An antibody Fv against the FdxN element excision controlling factor protein

A glutamate in an acidic loop marks this site on the FdxN element excision controlling factor protein, taking hydrogen bonds from both the first and the third binding loop (CDR) of the antibody's heavy chain. Beside it lie two helices and further loops that face the light chain. All structures and binding outcomes here are computed predictions, and none comes from an experiment.

Target sequence: MDTQLKYRDIIKSVLQQHANHRANLTDGYDSRVLFDDERGHYIVLDIGWNGDRYLHTTPLHLDLVGDKIWIQYDDTEEGIATDLIAAGVPKENIVLGFRHPRIRQHTGFAVA

Starting Fv: VH: QITLKESGPTLVKPTQTLTLTCTVSGFSLANYSVHWIRQPPGKALEWLGVIFRLGRIHYNAAFMSRLTITKDNSKNQVVLTMNNMDPVDTATYYCARTGRDALYFVYWGQGTLVTVSS VL: DIQMTQSPSSLSASVGDRVTITCKASQDISVNVAWYQQKPGKAPKLLIYDASNRATGVPDRFSGSGYGTDFTFTISSLQPEDIATYFCQQDLAFPLTFGQGTKLEIK

Structure prediction before any mutation:
């Protein structure tokens, strides 16, 4: 499906930019992407030692489900939805998956 | 405290280039996008464009041939440049920021009136 | 581009009156509308977002409703300090666009 292929490329580009940005800010641990095109799962992973703390966190998790991008976890300040919109994804094709379904009805993003 | 402030010339002659600087405080340009919006006297607001936190830009097509938006994250500055100014470009120019997951504007600069006349 | 057509262009009302302003979008924008108050010489102030949600610190007399193309902004009991121009904005798609405004005056 042409839309799914387009959105797959957008997700990968946006998440790679975030991982690169995070890597430039990190000291001692790595920020990397993990992409599963077959199942439509896309994450950024922070992993490694930061001083005395071992980090293993997923600041970003997007799923591609049909023609819609689900934001499952989002630790950014402005919200990654803004980056998807910047890349050309319409608001009606973005789901704030981390919000309760009843709240999604009041956000202007897709419900599902 | 989140603030935005526009600075630059208040009088520009026709055909000249306008340069305005938005200086931000209380948030990082690495974490938030900044928009430019103008308002001709007595008329509706016009959205000019946005520079997103990672550097991607969208311009309003009506202005994009004359409009450049840049930023310097380390200086907390977003710069608007508009070429070939005309008297119809006389307006108050604002920089503004949204909230989270939003394209509506929670924080506005005070605005700067730019008059374009001979 | 999505056009926002606002009515009326001006309105005169008495303190305590219920005031209603409407905004019509040229296409279905779901709940993607915001409302602003602008006093002379000042930047706009956000009142309502996502059609019906009040922004932080906004008095209860201000409300919004609507879905799709037809949106309504209401002041339930007009106060003297509410003299201003009010604008709608669609926030579905770029370019972001605004209504032409409604100038509200006290009789």
């Amino acid at each position: 499906m042409d839309t799914q292929l387009k959105y797959r490329d957008i997700i990968k580009s946006v998440l790679q930019q975030h991982a690169n940005h995070r890597a430039n800010l990190t000291d001692g641990y790595d920020s990397r992407v993990l992409f599963d095109d077959e199942r439509g799962h896309y994450i950024v992973l922070d992993i490694g030692w930061n001083g005395d703390r071992y980090l293993h966190t997923t600041p970003l998790h997007l799923d591609l489900v049909g023609d819609k991008i689900w934001i499952q976890y989002d630790d950014t300040e402005e919200g990654i939805a803004t980056d998807l919109i910047a890349a050309g994804v319409p608001k009606e094709n973005i789901v704030l998956g981390f919000r309760h379904p009843r709240i999604r009805q009041h956000t202007g993003f897709a419900v599902a | 405290q989140i603030t935005l402030k526009e600075s630059g010339p208040t009088l520009v002659k026709p055909t000249q280039t306008l340069t305005l600087t938005c200086t931000v405080s209380g948030f990082s340009l690495a974490n938030y996008s900044v928009h430019w919006i103008r308002q001709p006297p007595g008329k509706a607001l016009e959205w000019l464009g946005v520079i997103f936190r990672l550097g991607r830009i969208h311009y309003n097509a009506a202005f994009m041939s004359r409009l450049t938006i840049t930023k310097d994250n380390s200086k907390n500055q977003v710069v608007l440049t508009m070429n070939n100014m005309d008297p119809v470009d006389t307006a108050t120019y604002y920089c503004a920021r949204t909230g989270r997951d939003a394209l509506y504007f929670v924080y506005w600069g005070q605005g700067t009136l730019v008059t374009v006349s001979s | 581009d999505i056009q926002m057509t606002q009515s009326p262009s001006s309105l005169s009302a008495s303190v305590g009156d219920r005031v209603t302003i409407t905004c019509k979008a040229s296409q279905d924008i779901s709940v993607n509308v915001a409302w602003y108050q602008q006093k002379p010489g000042k930047a706009p102030k956000l009142l309502i977002y996502d059609a019906s949600n009040r922004a932080t610190g906004v008095p209860d007399r201000f409300s919004g409703s609507g879905y799709g193309t037809d949106f309504t902004f209401t002041i339930s009991s007009l106060q003297p300090e509410d003299i201003a121009t009010y604008f709608c904005q669609q926030d579905l798609a770029f370019p972001l666009t605004f209504g032409q405004g409604t100038k509200l005056e006290i009789k």

Numbering is sequential along each chain. Antibody residues are marked heavy or light, and all others, including that glutamate, E78, belong to the target. Each trial is compared with the parent, the best design up to that point.

Trial 1. Heavy D101N, in CDR-H3, is predicted to be neutral. The aspartate forms a salt bridge with R99 but lies near the like charge of D74. Asparagine keeps the backbone hydrogen bond to E78, bonds to the A81 backbone and touches G79 and F109. The gains and losses plausibly cancel, and the parent stays.

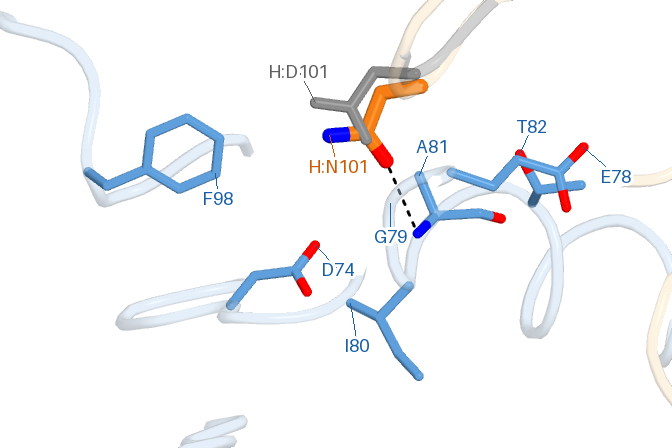
Heavy D101N, with the old side chain in gray, the new one in orange and target residues including D74, E78 and A81 in blue. Here and below, any dashes link polar atoms that lie close in one sampled model; some don't hold up in repeat predictions, and the text doesn't count them.

Trial 2. With heavy D101I, predicted binding is much weaker. No reliable bound structure emerges, so the new contacts are unknown. Since aspartate and asparagine both fit, a branched, nonpolar side chain may be unsuitable so close to the backbone of the acidic loop.

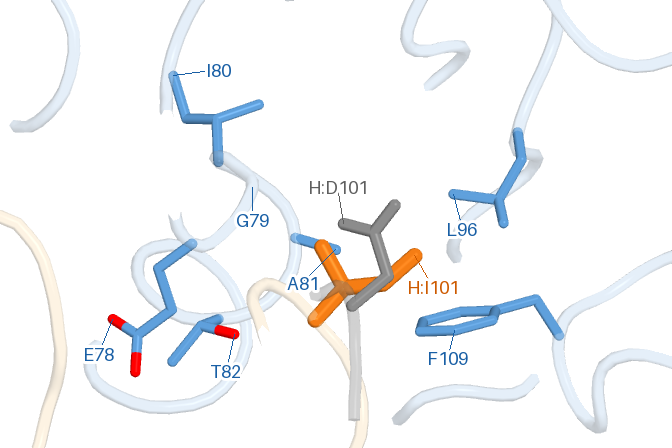
Heavy D101I, laid onto the parent's pose, near target E78, A81 and F109.

Trial 3. Heavy Y32W in CDR-H1 and heavy L54N in CDR-H2 together improve predicted binding. Tryptophan lies against E77 and E78, as tyrosine does, and adds a hydrogen bond to E77. Leucine touches Q17, H18 and H21, whereas asparagine touches only H21, and heavy R53 loses its hydrogen bond to H18. Either the larger ring or the more polar CDR-H2 could be responsible. Both mutations are carried forward.

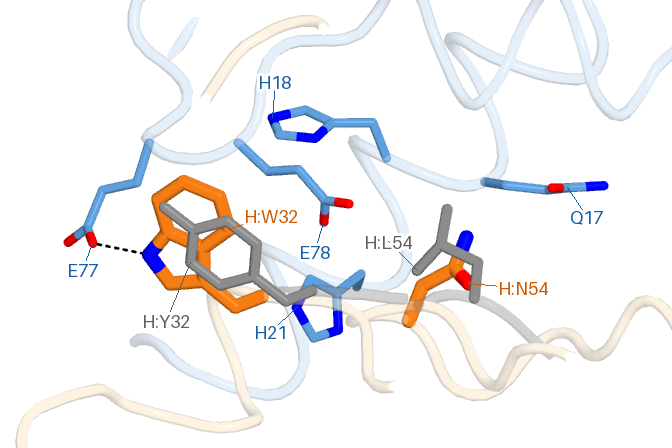
Heavy Y32W and L54N with target Q17, H18, H21, E77 and E78.

Trial 4. Combining heavy N54E with heavy L103F, in CDR-H3, is predicted to be strongly deleterious. In the parent, the asparagine meets H21 and the leucine rests on the helix at T82 and I85. The variant cannot be placed with confidence. Added negative charge near an acidic site and crowding at the helix are both possible causes.

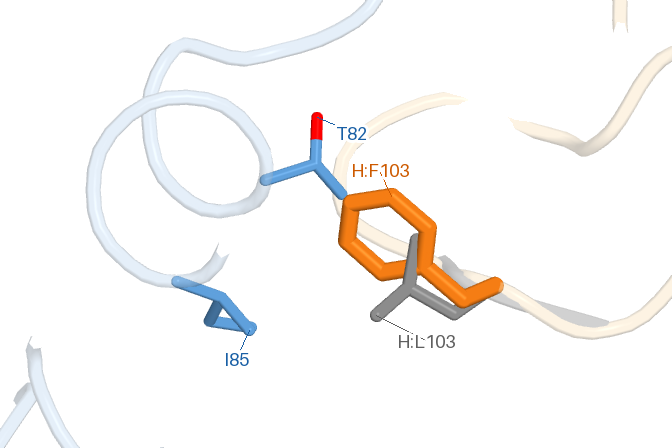
Heavy L103F, laid onto the parent's pose, beside target T82 and I85.

Trial 5. The modelled interaction gets far weaker with heavy R100W, in CDR-H3. Arginine pairs with D74 and hydrogen-bonds to the backbone of D74, T76 and E77. Tryptophan has neither the charge nor the spread of hydrogen-bond donors, which probably explains why no dependable complex is predicted.

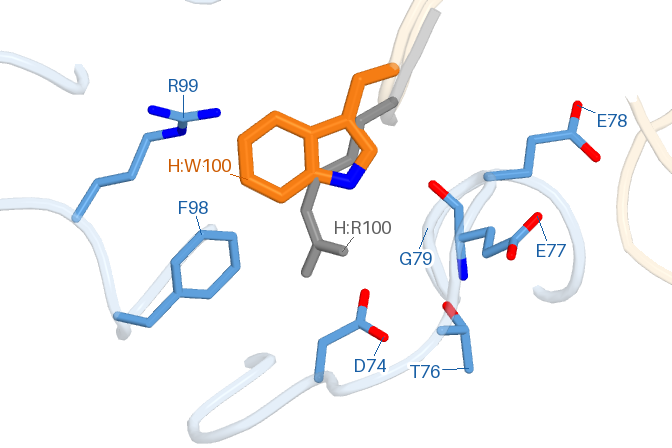
Heavy R100W among target D74, T76, E77 and E78.

Trial 6. Heavy R56I, in CDR-H2, makes predicted binding stronger. The parent's arginine leans on Q17, while isoleucine settles against A86. Elsewhere, heavy R53 regains its hydrogen bond to H18, and heavy D101 loses its salt bridge with R99. A compact hydrophobic side chain seems to suit the alanine's nonpolar surface. This variant becomes the parent.

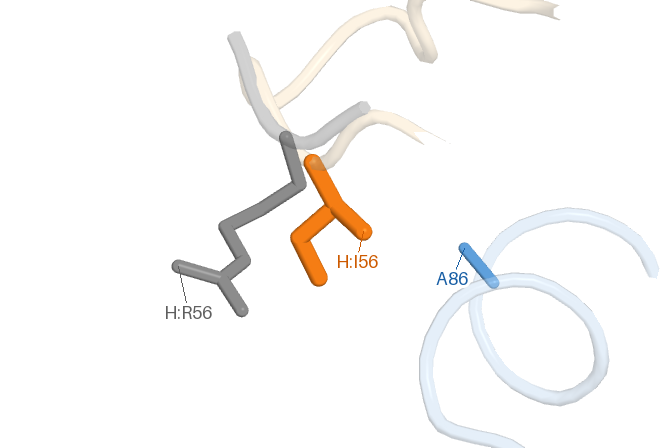
Heavy R56I beside target A86, with the earlier binder laid onto the variant's pose.

Trial 7. When heavy R53H in CDR-H2 is paired with light N32H in CDR-L1, predicted binding is greatly reduced. The heavy-chain histidine replaces a salt bridge to D83 with a hydrogen bond and no longer reaches H18. The light-chain histidine keeps the bonds to K91 and the G108 backbone. The contacts point toward the lost arginine, although neither mutation is tested alone.

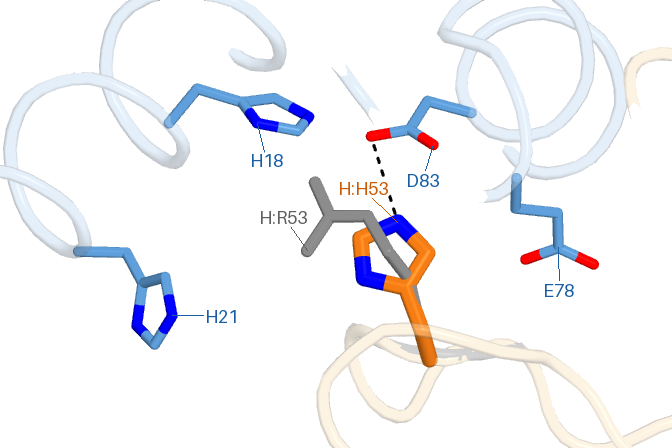
Heavy R53H with target H18, H21, E78 and D83.

Trial 8. Heavy N31G, in CDR-H1, together with heavy R53Q weakens predicted binding. Glycine trades contact with E77 for a backbone hydrogen bond to E78. Glutamine still touches H18 and bonds to H21 and G79, but the D83 salt bridge disappears, as does the bond from heavy W32 to E77. The new bonds apparently fail to compensate.

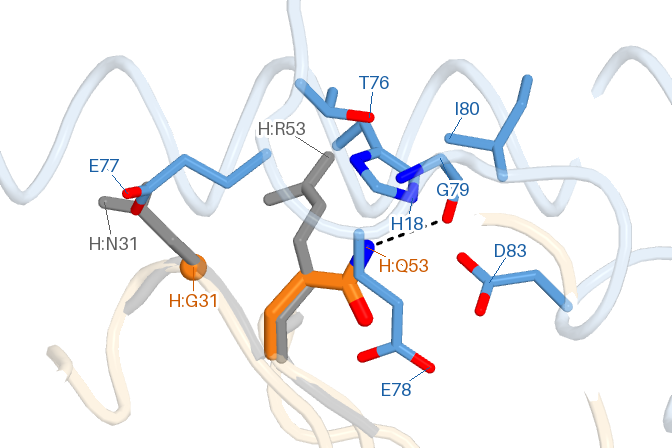
Heavy R53Q and N31G near target H18, E77, E78 and D83, with the parent laid onto the variant's pose.

Trial 9. Predicted binding is far weaker for light V31F in CDR-L1 combined with light D50P in CDR-L2. Valine and phenylalanine both only graze the target. The aspartate sits against H106 and T107, and proline largely gives up that contact, although light A51 and N53 gain bonds to the H106 backbone. Proline may distort its loop, but the bulky phenylalanine could also contribute.

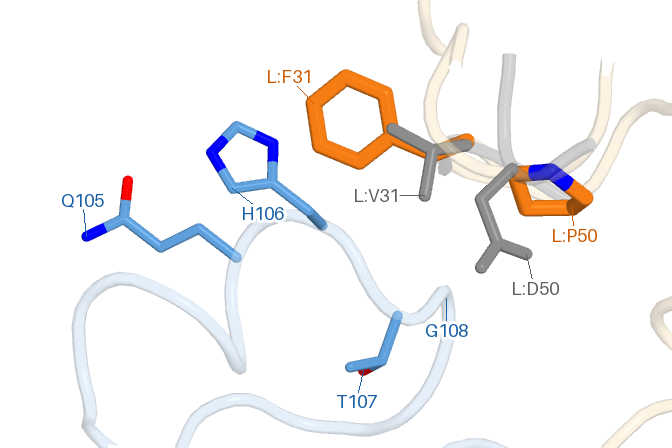
Light D50P and V31F facing target Q105, H106, T107 and G108.

Trial 10. Light L92N, in CDR-L3, leaves predicted binding essentially unchanged. Leucine contacts E92, while asparagine only brushes I85 and K91. Heavy-chain contacts shift in both directions, with bonds gained to H21 and E77 and lost to H18 and A86, perhaps offsetting one another. The parent keeps its leucine.

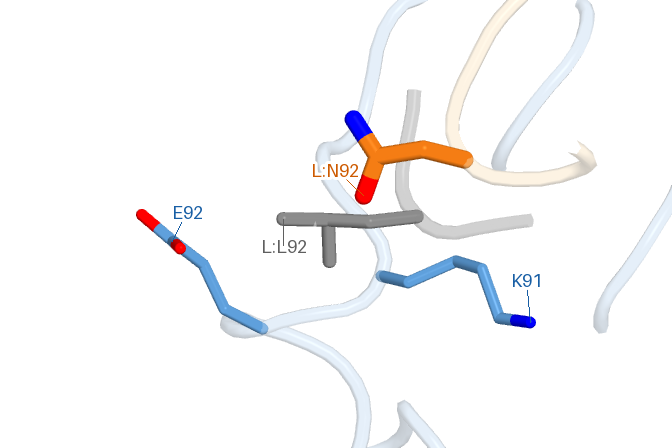
Light L92N next to target K91 and E92.

Trial 11. At the same position, light L92I is predicted to be deleterious. Isoleucine hardly reaches K91 or E92. Asparagine also loses the E92 contact without a penalty, so that loss alone does not explain the result.

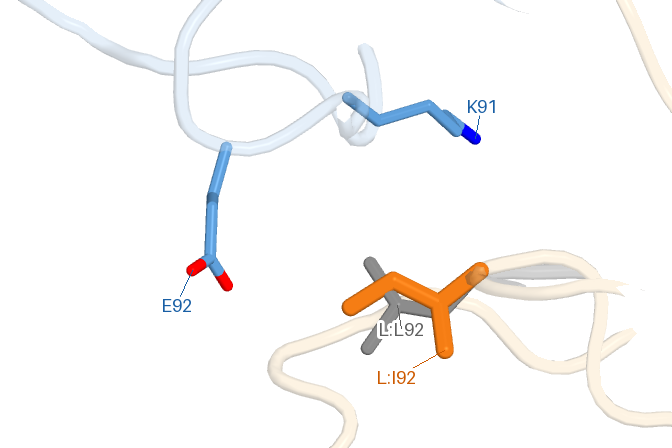
Light L92I next to target K91 and E92.

Trial 12. With light F94W, in CDR-L3, the modelled interaction gets weaker. Both rings rest on I85, so the contacts offer no clear cause. The larger indole may fit less comfortably against the helix.

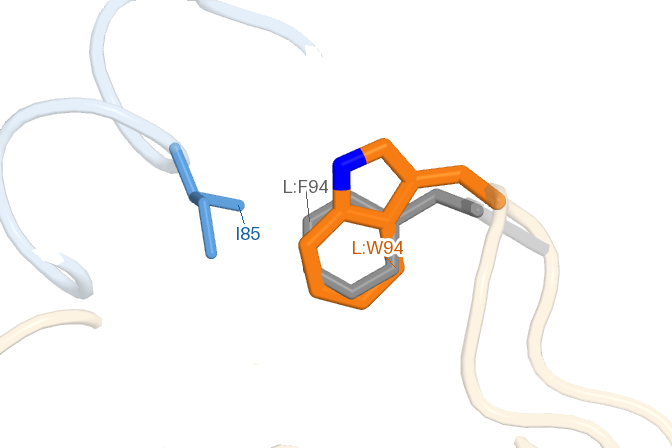
Light F94W against target I85.

Trial 13. Heavy F52M, in CDR-H2, combined with heavy R100W sharply reduces predicted binding. The pair removes the ring that covers T82 and A86 and the arginine that holds the acidic loop, and the bound arrangement becomes uncertain. Heavy R100W causes a large loss by itself in trial 5, so the methionine's effect cannot be judged.

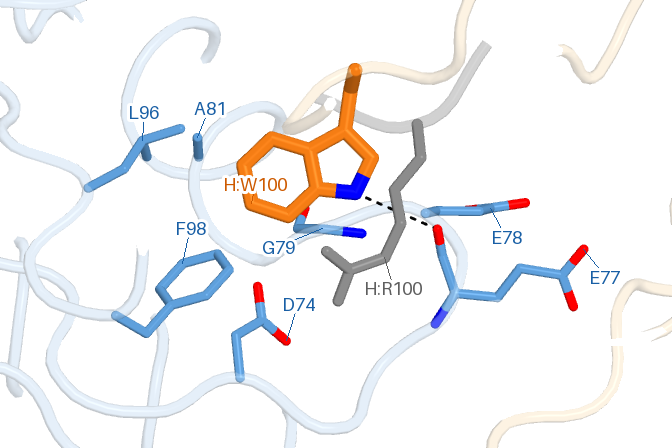
Heavy R100W with target D74, E77, E78, G79 and F98.

Trial 14. Predicted binding is weaker with heavy F52W. Tryptophan retains T82 and A86 and also reaches I85, but heavy I56 and H58 both lose contact with A86, including the histidine's hydrogen bond to its backbone. The bigger ring appears to gain its contact at the expense of its neighbours.

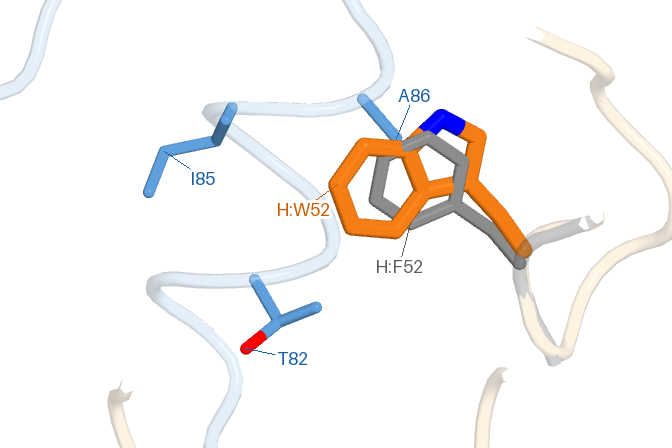
Heavy F52W over target T82, I85 and A86.

Trial 15. Light V31H and light N32Y, adjacent in CDR-L1, are together predicted to be highly deleterious. The valine is peripheral, but the asparagine hydrogen-bonds to K91 and the G108 backbone. Tyrosine may be too large for that space, though the variant yields no trustworthy structure and the two effects cannot be separated.

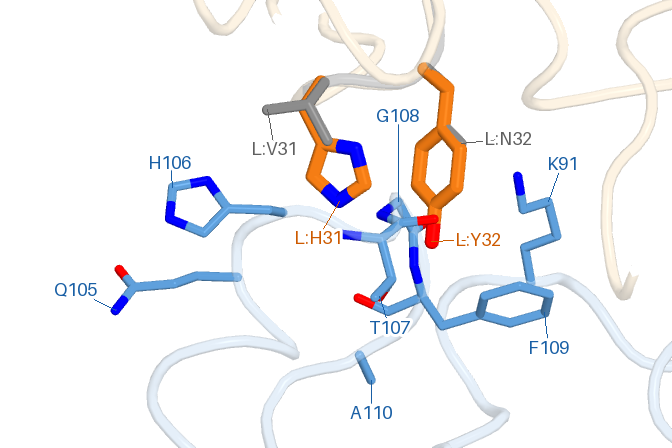
Light N32Y and V31H, laid onto the parent's pose, near target K91, H106, T107 and G108.

Trial 16. Heavy R53Q alone reduces predicted binding. Glutamine stays against H18 but loses the hydrogen bond to it and the salt bridge to D83. This mutation is therefore enough to account for the loss in trial 8. Every replacement tried here lacks the salt bridge, which suggests that the positive charge matters.

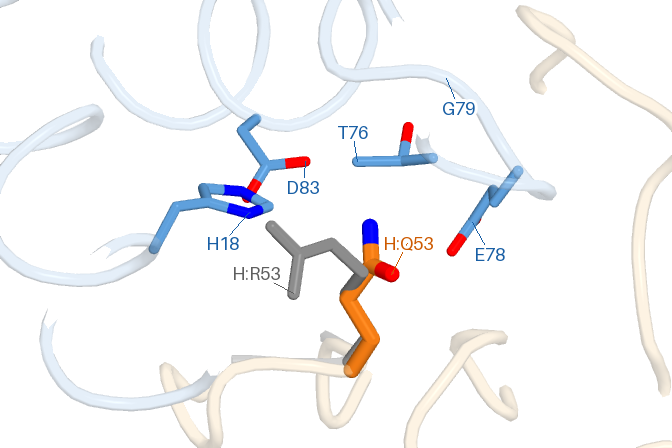
Heavy R53Q near target H18, G79 and D83, with the parent laid onto the variant's pose.

Trial 17. For light D91A, in CDR-L3, predicted binding is about the same. Alanine gives up the salt bridge to target K91 but keeps the hydrogen bond made through its own backbone. This charge pair seems to add little, perhaps because pairing barely repays the cost of shedding water. The parent is retained.

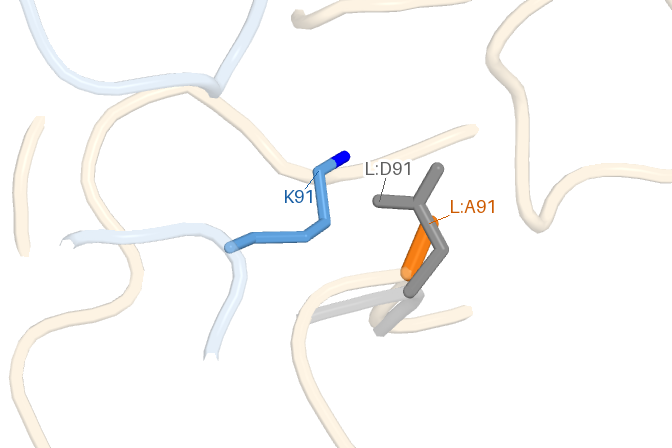
Light D91A beside target K91.

The best design is the one from trial 6, carrying heavy Y32W, L54N and R56I. Its predicted binding is much stronger than that of the starting Fv, and its interface is modelled with confidence.

Final Fv: VH: QITLKESGPTLVKPTQTLTLTCTVSGFSLANWSVHWIRQPPGKALEWLGVIFRNGIIHYNAAFMSRLTITKDNSKNQVVLTMNNMDPVDTATYYCARTGRDALYFVYWGQGTLVTVSS VL: DIQMTQSPSSLSASVGDRVTITCKASQDISVNVAWYQQKPGKAPKLLIYDASNRATGVPDRFSGSGYGTDFTFTISSLQPEDIATYFCQQDLAFPLTFGQGTKLEIK

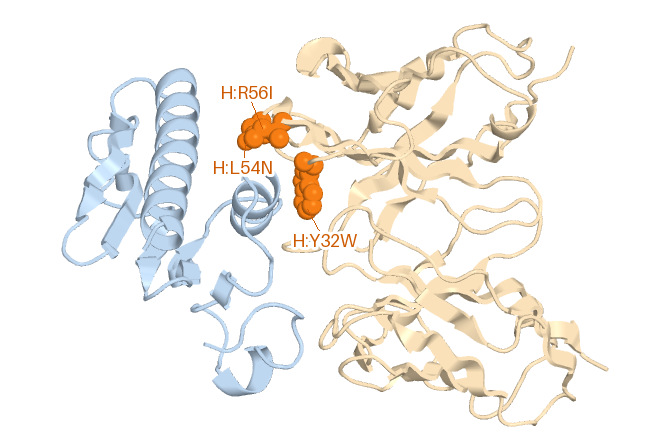
The whole final complex, with the target in pale blue, the binder in pale orange and heavy W32, N54 and I56 as orange spheres.

The predictions favor a binder that meets the target's acidic residues with arginine: heavy R100 for D74 and the loop backbone, and heavy R53 for D83. Around E77 and E78, the preferred design has tryptophan at heavy 32, a hydrogen-bonding serine at heavy 33 (never varied) and a small polar residue at heavy 101, where charge appears optional.

Along the helix face of T82, I85 and A86, the predictions favor hydrophobic side chains of moderate size: heavy F52, I56 and L103, and light F94. Polar residues serve the flanks, with heavy N54 bonding to Q17, light N32 linking K91 and G108, and light D50 lying against H106 and T107. The support for heavy W32 and N54 applies only to the pair. Light 91 tolerates alanine, and light 92 tolerates asparagine but not isoleucine.

The predictions argue against replacing heavy R53 or R100, putting isoleucine at heavy 101, or enlarging heavy F52 or light F94 to tryptophan. On the less certain evidence of paired mutations, they also disfavor bulky rings at light 31 and 32, proline at light 50, glutamate at heavy 54 and phenylalanine at heavy 103.